A nanobody against a wheat pectinesterase inhibitor domain

A tyrosine stood out from one of the target's helices, with an asparagine, a histidine and several valines nearby. This mixed polar and nonpolar surface belonged to a pectinesterase inhibitor domain-containing protein from wheat (Triticum aestivum), and the binder was a nanobody. Nothing was measured at the bench: all structures and effects on binding are model predictions.

Target sequence: MQQGHINLSPSHKEETTAYAILVLSAAVESTRTTSHTLTYQLQKNASISVQERAFYGACLTDYVAALNSLYHTLVVMLPNCFFQGINDDYLSALASVNSCRDRFIGPAMYMSPVYPLVLADRNKALLAYSLGKLLL

Starting nanobody: QVQLVESGGGLVQAGGSLRLSCAASGFTISLFFVAWYRQAPGKEREWVAAIRGNGGSTKYADSVKGRFTISRDNAKNTVYLQMNSLKPEDTAVYYCYVPGFEQYWGQGTQVTVSA

This is the structural model for those sequences.
Amino acid sequence: MQQGHINLSPSHKEETTAYAILVLSAAVESTRTTSHTLTYQLQKNASISVQERAFYGACLTDYVAALNSLYHTLVVMLPNCFFQGINDDYLSALASVNSCRDRFIGPAMYMSPVYPLVLADRNKALLAYSLGKLLL
Amino acid sequence: QVQLVESGGGLVQAGGSLRLSCAASGFTISLFFVAWYRQAPGKEREWVAAIRGNGGSTKYADSVKGRFTISRDNAKNTVYLQMNSLKPEDTAVYYCYVPGFEQYWGQGTQVTVSA
């Protein structure tokens, strides 16, 4: 049954879908940009510690997983109005970004140039999720 | 250098089959979400099929469901689109799309299905 919460009218649902795509696209772009920063740190920054190198690598793995989930919703689900199941994509992506966030402990939380980017990515993914929920 | 190269297009009679290939170089395609799109003359590019990264599930547009199968061969770093029971309305240029850390599109391969 599509009835499980307040249903949007057809014109409001179409409008909400368009905004959900825009916000999700921004979250994807932010996530991609952070991936480039992680790659740059691993490849070009000789000053990062052995610890930072290890968790930056793990963060890239987290970000591949996040992008796989976000792209599934952005490319397949929202454009085709396949709304059932989009929560799984958003929640998987959030879990992956949070996994990267949680690798930053102690001084890394305020010394790493990557940490604030991960926090911003999480916030954008969370906003995308909040809009996507309206389509369920 | 990252590259996606489609192949396998051609002319085929209605009811026939083709297998398209999207061969990747410069990255490991199996880690990433991959989609096939097509564009018929005078029409917008439309989504056809997708496969999630890391052995993930597949999805198909209603117009091709049951006729087309997306798959991958990790040893060859390649994604396939098996197209069966082809119809004239399947005539289009087919594109492979990998929206990973970068946005990668192949050059396209022409599929023509004659009545």

Residues are numbered sequentially along each chain, without an antibody numbering scheme. Each candidate carried one mutation in the nanobody and was compared with the current lead, initially the starting design.

The first candidate, R52→F in CDR2, was a far poorer predicted binder. The arginine had packed on the target's H72 and formed a salt bridge with its D89. With phenylalanine, the model could not place the nanobody reliably. An aromatic ring can lie against a histidine but cannot pair with a carboxylate, so the lost charge was a plausible cause.

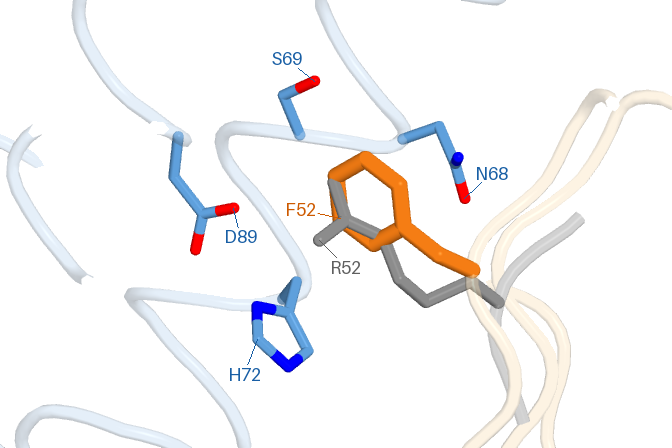
R52→F beside target residues N68, S69, H72 and D89, with the old side chain in gray, the new one in orange and the target's residues in blue. Throughout, dashed lines are the polar contacts of just the one model drawn; the discussion ignores those that don't recur across predictions.

P99→R, in CDR3, was predicted to destabilize the complex greatly. Proline had rested on the target's tyrosine, Y71, and hydrogen-bonded to it through the backbone. Arginine still packed and bonded there, but brought a positive charge close to the target's R32. Repulsion may have contributed, as may the loss of proline's restraint on the loop.

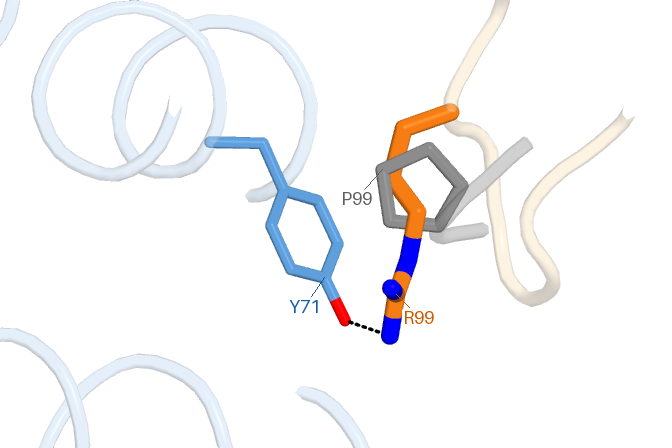
P99→R with the target's Y71.

The candidate with R52→V ranked far worse. Valine kept the packing on the target's H72 but could not make the salt bridge to D89, suggesting that nonpolar contact alone was not enough here.

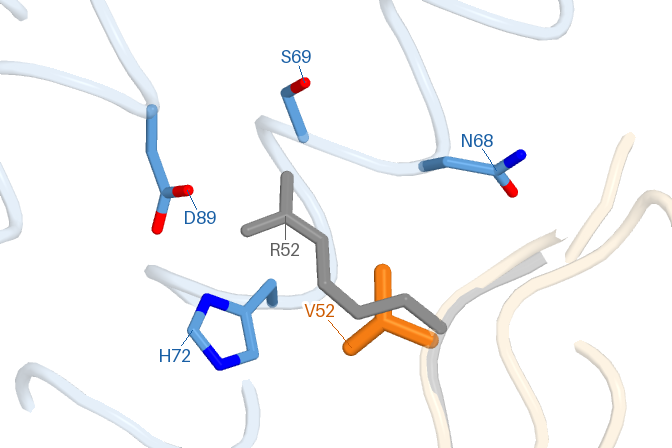
R52→V with target residues N68, S69, H72 and D89.

K59→Q, in CDR2, was expected to hurt. Lysine had lain against the target's V76, and glutamine touched both V76 and M77. Elsewhere, the binder's framework Y37 lost contact with the target's V75, and its E102 lost a hydrogen bond to the target's H36. The local contacts offered no clear explanation.

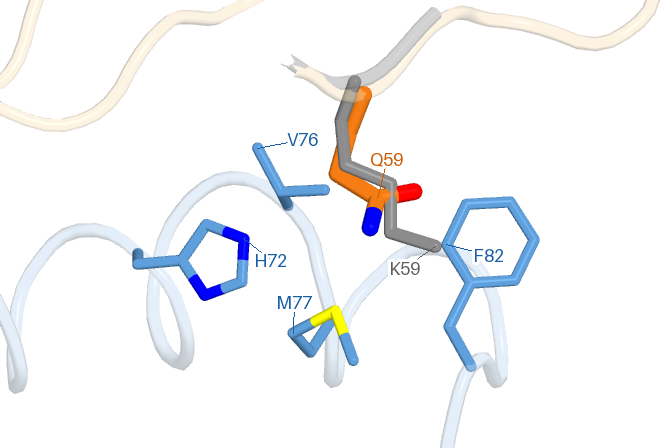
K59→Q with target residues H72, V76, M77 and F82.

R52→D was predicted to be very harmful. It put a negative charge where arginine had paired with the target's D89, and no dependable binding pose emerged. Aspartate was both much shorter and likely to repel that partner.

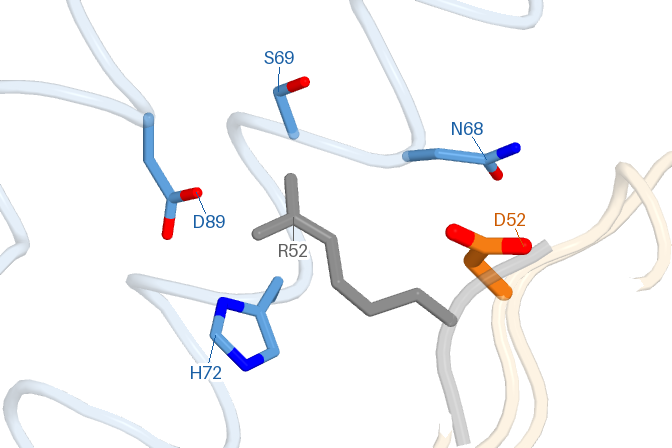
R52→D with target residues N68, S69, H72 and D89.

With E102→T in CDR3, the nanobody was a poorer predicted binder. Glutamate had formed a salt bridge with the target's R32, and had packed on and hydrogen-bonded to its H36. Threonine, shorter and neutral, made no lasting contact, probably because it could not reach this basic patch.

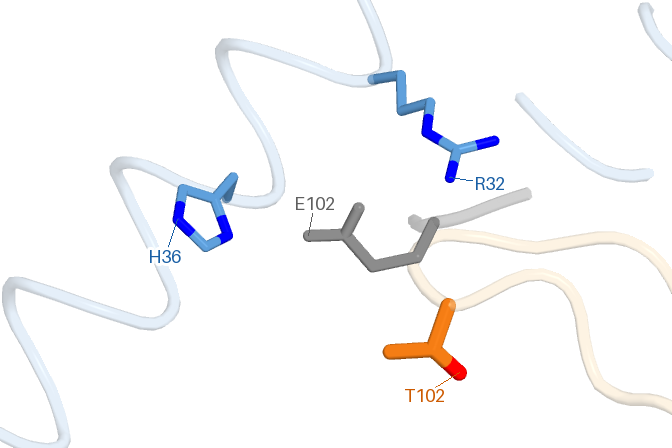
E102→T with target residues R32 and H36.

F101→I, also in CDR3, was predicted to stabilize the complex. Isoleucine kept phenylalanine's packing on the target's S35, L60, V64 and L67 and its backbone hydrogen bond to R32, though not the one to H36. Other contacts shifted: the binder's A50 met the target's V76, its R52 bonded to the backbone of the target's G85, and its E102 lost the bond to H36. The smaller side chain may have let the nanobody settle more comfortably. This candidate became the current lead.

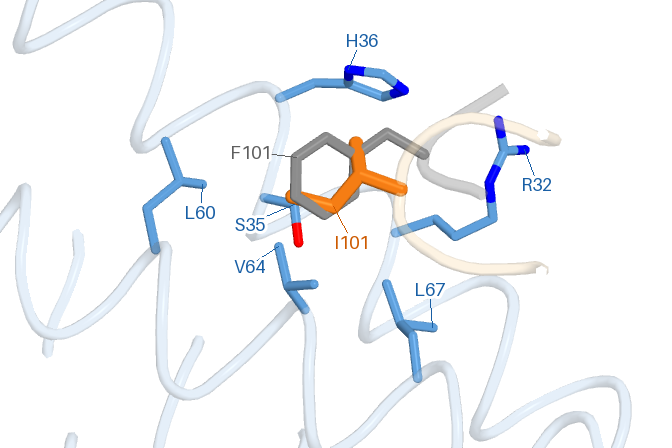
F101→I with target residues R32, S35, H36, L60, V64 and L67.

Added to that lead, F33→Y in CDR1 ranked much worse. Phenylalanine had packed on the target's N68, H72, V75 and V76, with a backbone hydrogen bond to N68. Tyrosine retained all of this except the contact with V75. Its hydroxyl may have been hard to accommodate in a snug, partly nonpolar space.

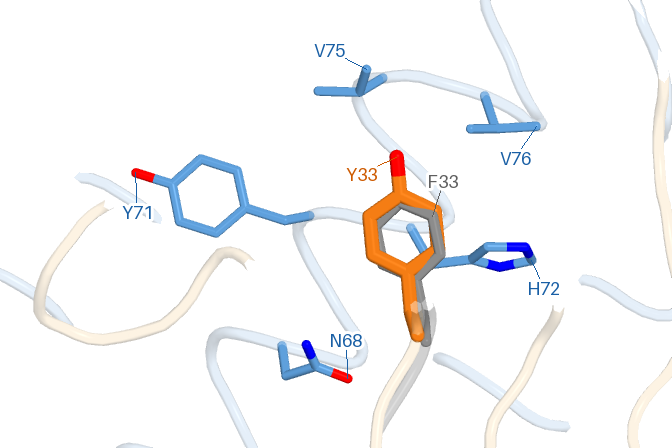
F33→Y with target residues N68, Y71, H72, V75 and V76.

E102→G was expected to hurt binding. In the current lead, glutamate only grazed the target's H36, so little direct contact was lost when glycine made none. However, the neighboring I101 lost its backbone bond to the target's R32 and its packing on L67. A looser loop, or the missing negative charge near R32, could account for the result.

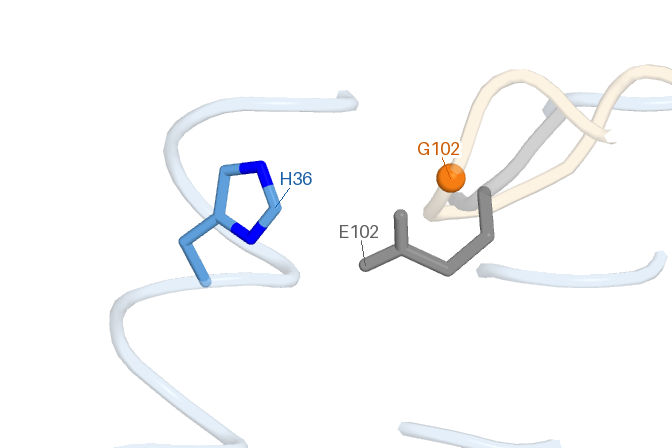
E102→G with the target's H36.

The candidate carrying F33→P was a much poorer predicted binder, and its placement on the target was uncertain. Proline removed the ring that had spanned the target's N68, H72, V75 and V76. It also lacks a backbone NH and constrains the chain, which may have disrupted the hydrogen bond to N68.

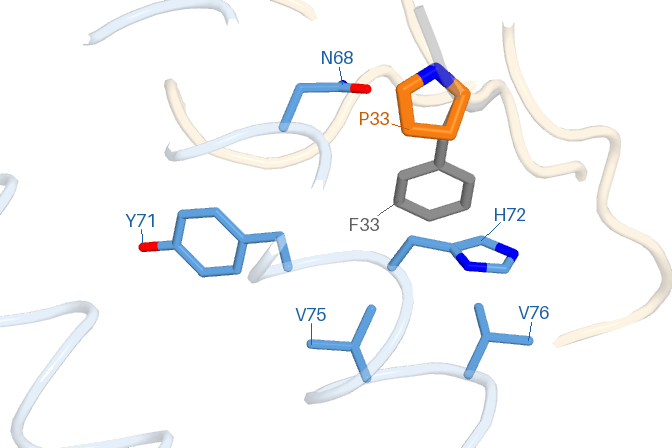
F33→P, with the variant laid onto the earlier design's pose, beside target residues N68, Y71, H72, V75 and V76.

K59→P was predicted to be harmless, ranking about level with the current lead, and was not carried forward. Lysine by then packed on the target's M77 and F82, while proline touched only F82. The lysine's charge therefore seemed dispensable in this design, leaving the earlier glutamine result unexplained.

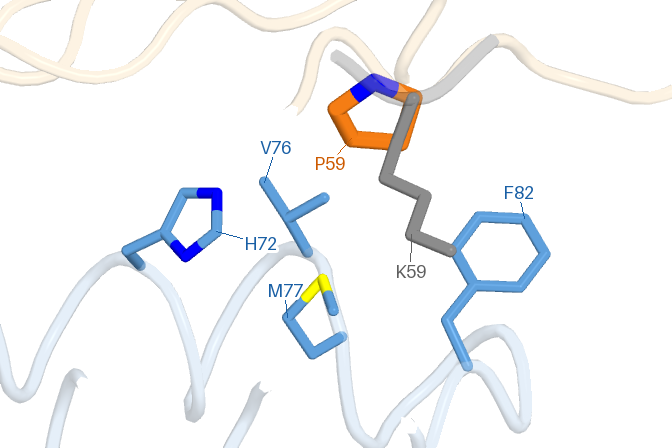
K59→P with target residues H72, V76, M77 and F82.

A50→M, in CDR2, was predicted to be strongly destabilizing. Alanine had fitted against the target's V76, whereas methionine met H72 instead. The binder's F33 lost contact with the target's V75, and its R52 and Q103 lost hydrogen bonds to the target's G85 and Y71, respectively. The longer side chain probably wedged the surfaces out of register.

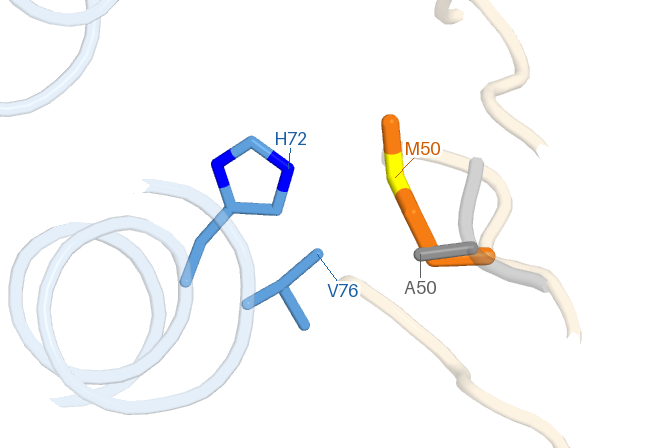
A50→M with target residues H72 and V76.

P99→E ranked far worse. In the current lead, proline packed on the target's Y71 and made a backbone hydrogen bond to its N68, but glutamate gave no convincing pose. Since both charges had now fared badly here, repulsion from the target's R32 could not be the whole story. Proline's compact ring and its hold on the loop seemed the likelier requirement.

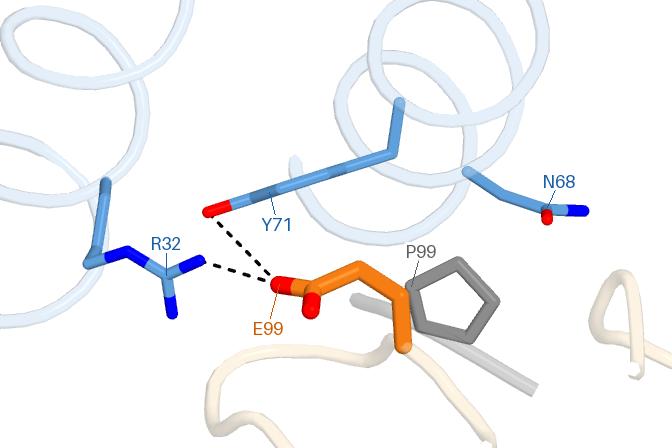
P99→E with target residues R32, N68 and Y71.

G100→A, in CDR3, was expected to help. Glycine had brushed the target's R32, L67 and Y71, and alanine added a light touch on V64. The binder's E102 also regained its salt bridge with the target's R32. The methyl group may have filled a small gap while steadying the loop. The mutation joined I101 in the current lead.

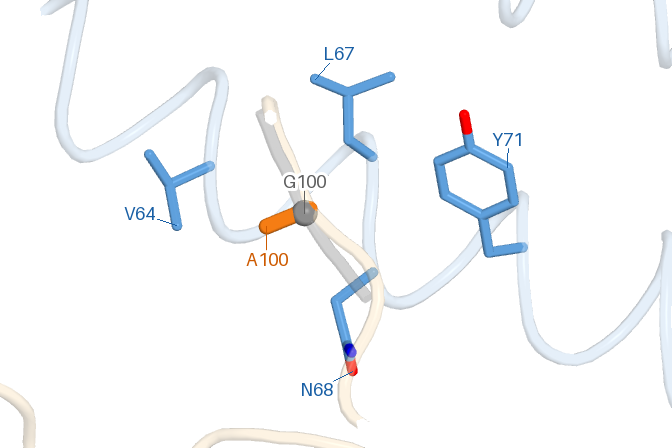
G100→A with target residues V64, L67, N68 and Y71.

F33→I was predicted to do considerable harm. Isoleucine kept the backbone bond to the target's N68 and the packing on Y71 and H72, but no longer packed on N68, V75 or V76. The binder's I101 also lost its backbone bond to the target's R32. Despite some new contacts elsewhere, a side chain that branches so near the backbone apparently could not cover the same ground as the ring.

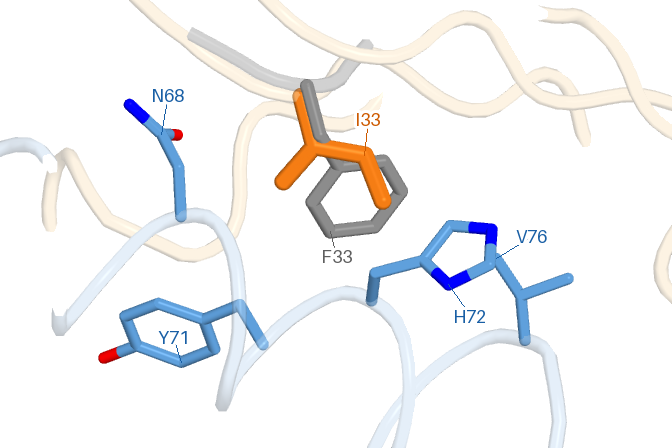
F33→I, with the old binder laid onto the new pose, beside target residues N68, Y71, H72 and V76.

I101→D produced a better predicted binder. Isoleucine had packed on the target's S35, H36, V64 and L67. Aspartate packed only on V64, but kept the backbone bond to R32 and restored the one to H36. The binder's A100 now packed on V64 too, and its R52 gained a salt bridge with the target's D88. Together with the earlier isoleucine result, this suggested that backbone placement mattered more here than nonpolar bulk. A negative charge near R32 may also have helped, although D101 formed no salt bridge. This candidate became the current lead.

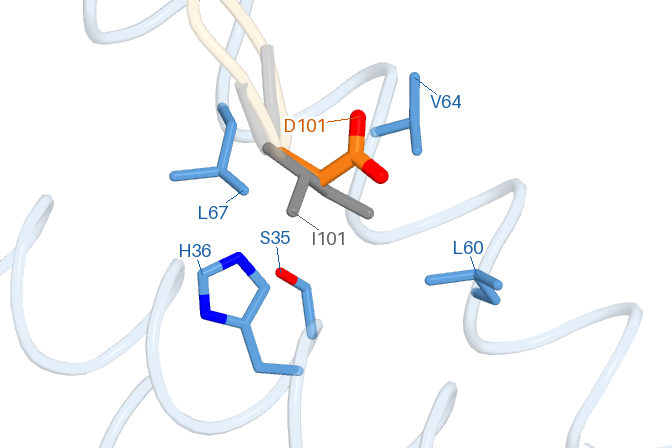
I101→D with target residues S35, H36, L60, V64 and L67.

The candidate with F33→L ranked worse. Leucine preserved the backbone bond to the target's N68 and the packing on Y71, H72, V75 and V76, but gave up packing on N68. The binder's R52 exchanged its links to the target's G85 and D88 for a hydrogen bond to H72. Reaching both valines may explain why leucine cost less than the other replacements at this position, although it still fell short of the flat ring.

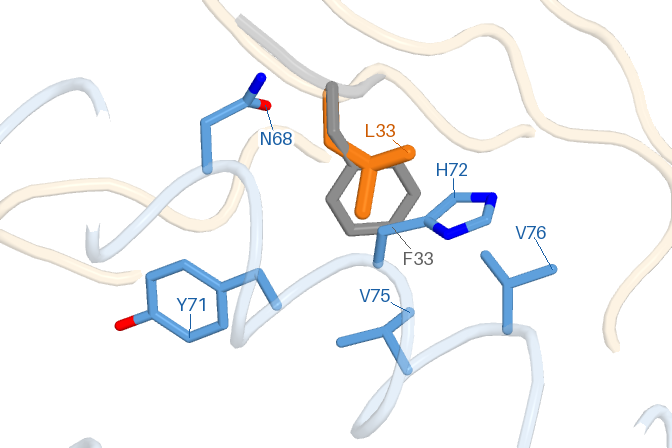
F33→L, with the old binder laid onto the new pose, beside target residues N68, Y71, H72 and V76.

The best design overall carried G100→A and F101→D, the latter reached by way of isoleucine. It was a far better predicted binder than the starting nanobody, and its interface was modelled with confidence.

Final nanobody: QVQLVESGGGLVQAGGSLRLSCAASGFTISLFFVAWYRQAPGKEREWVAAIRGNGGSTKYADSVKGRFTISRDNAKNTVYLQMNSLKPEDTAVYYCYVPADEQYWGQGTQVTVSA

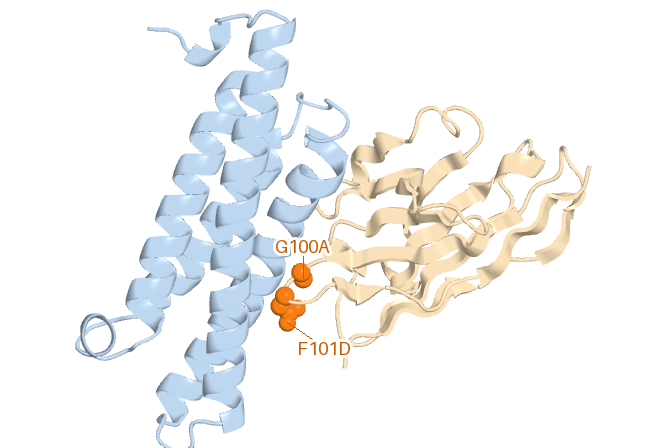
The whole final complex, with the target in pale blue, the binder in pale orange and the side chains that differ from the start as orange spheres.

At the center of this site, the predictions favored phenylalanine at binder position 33, spread across the target's N68, Y71, H72, V75 and V76. They favored a small residue at 50 against the target's V76, and arginine at 52 to reach its acidic D88 and D89. In CDR3, they favored proline at 99 against the target's Y71, alanine at 100 beside V64, and aspartate at 101 with its backbone bonded to R32 and H36. Glutamate at 102 paired with those same two target residues. The binder's F32, W47 and Q103 also contacted the target but were never varied, and position 59 tolerated proline though not glutamine. The changes to avoid, as modelled, were altering the ring at 33, adding bulk at 50, giving up the long charged side chains at 52 or 102, and replacing the proline at 99 with a charged residue.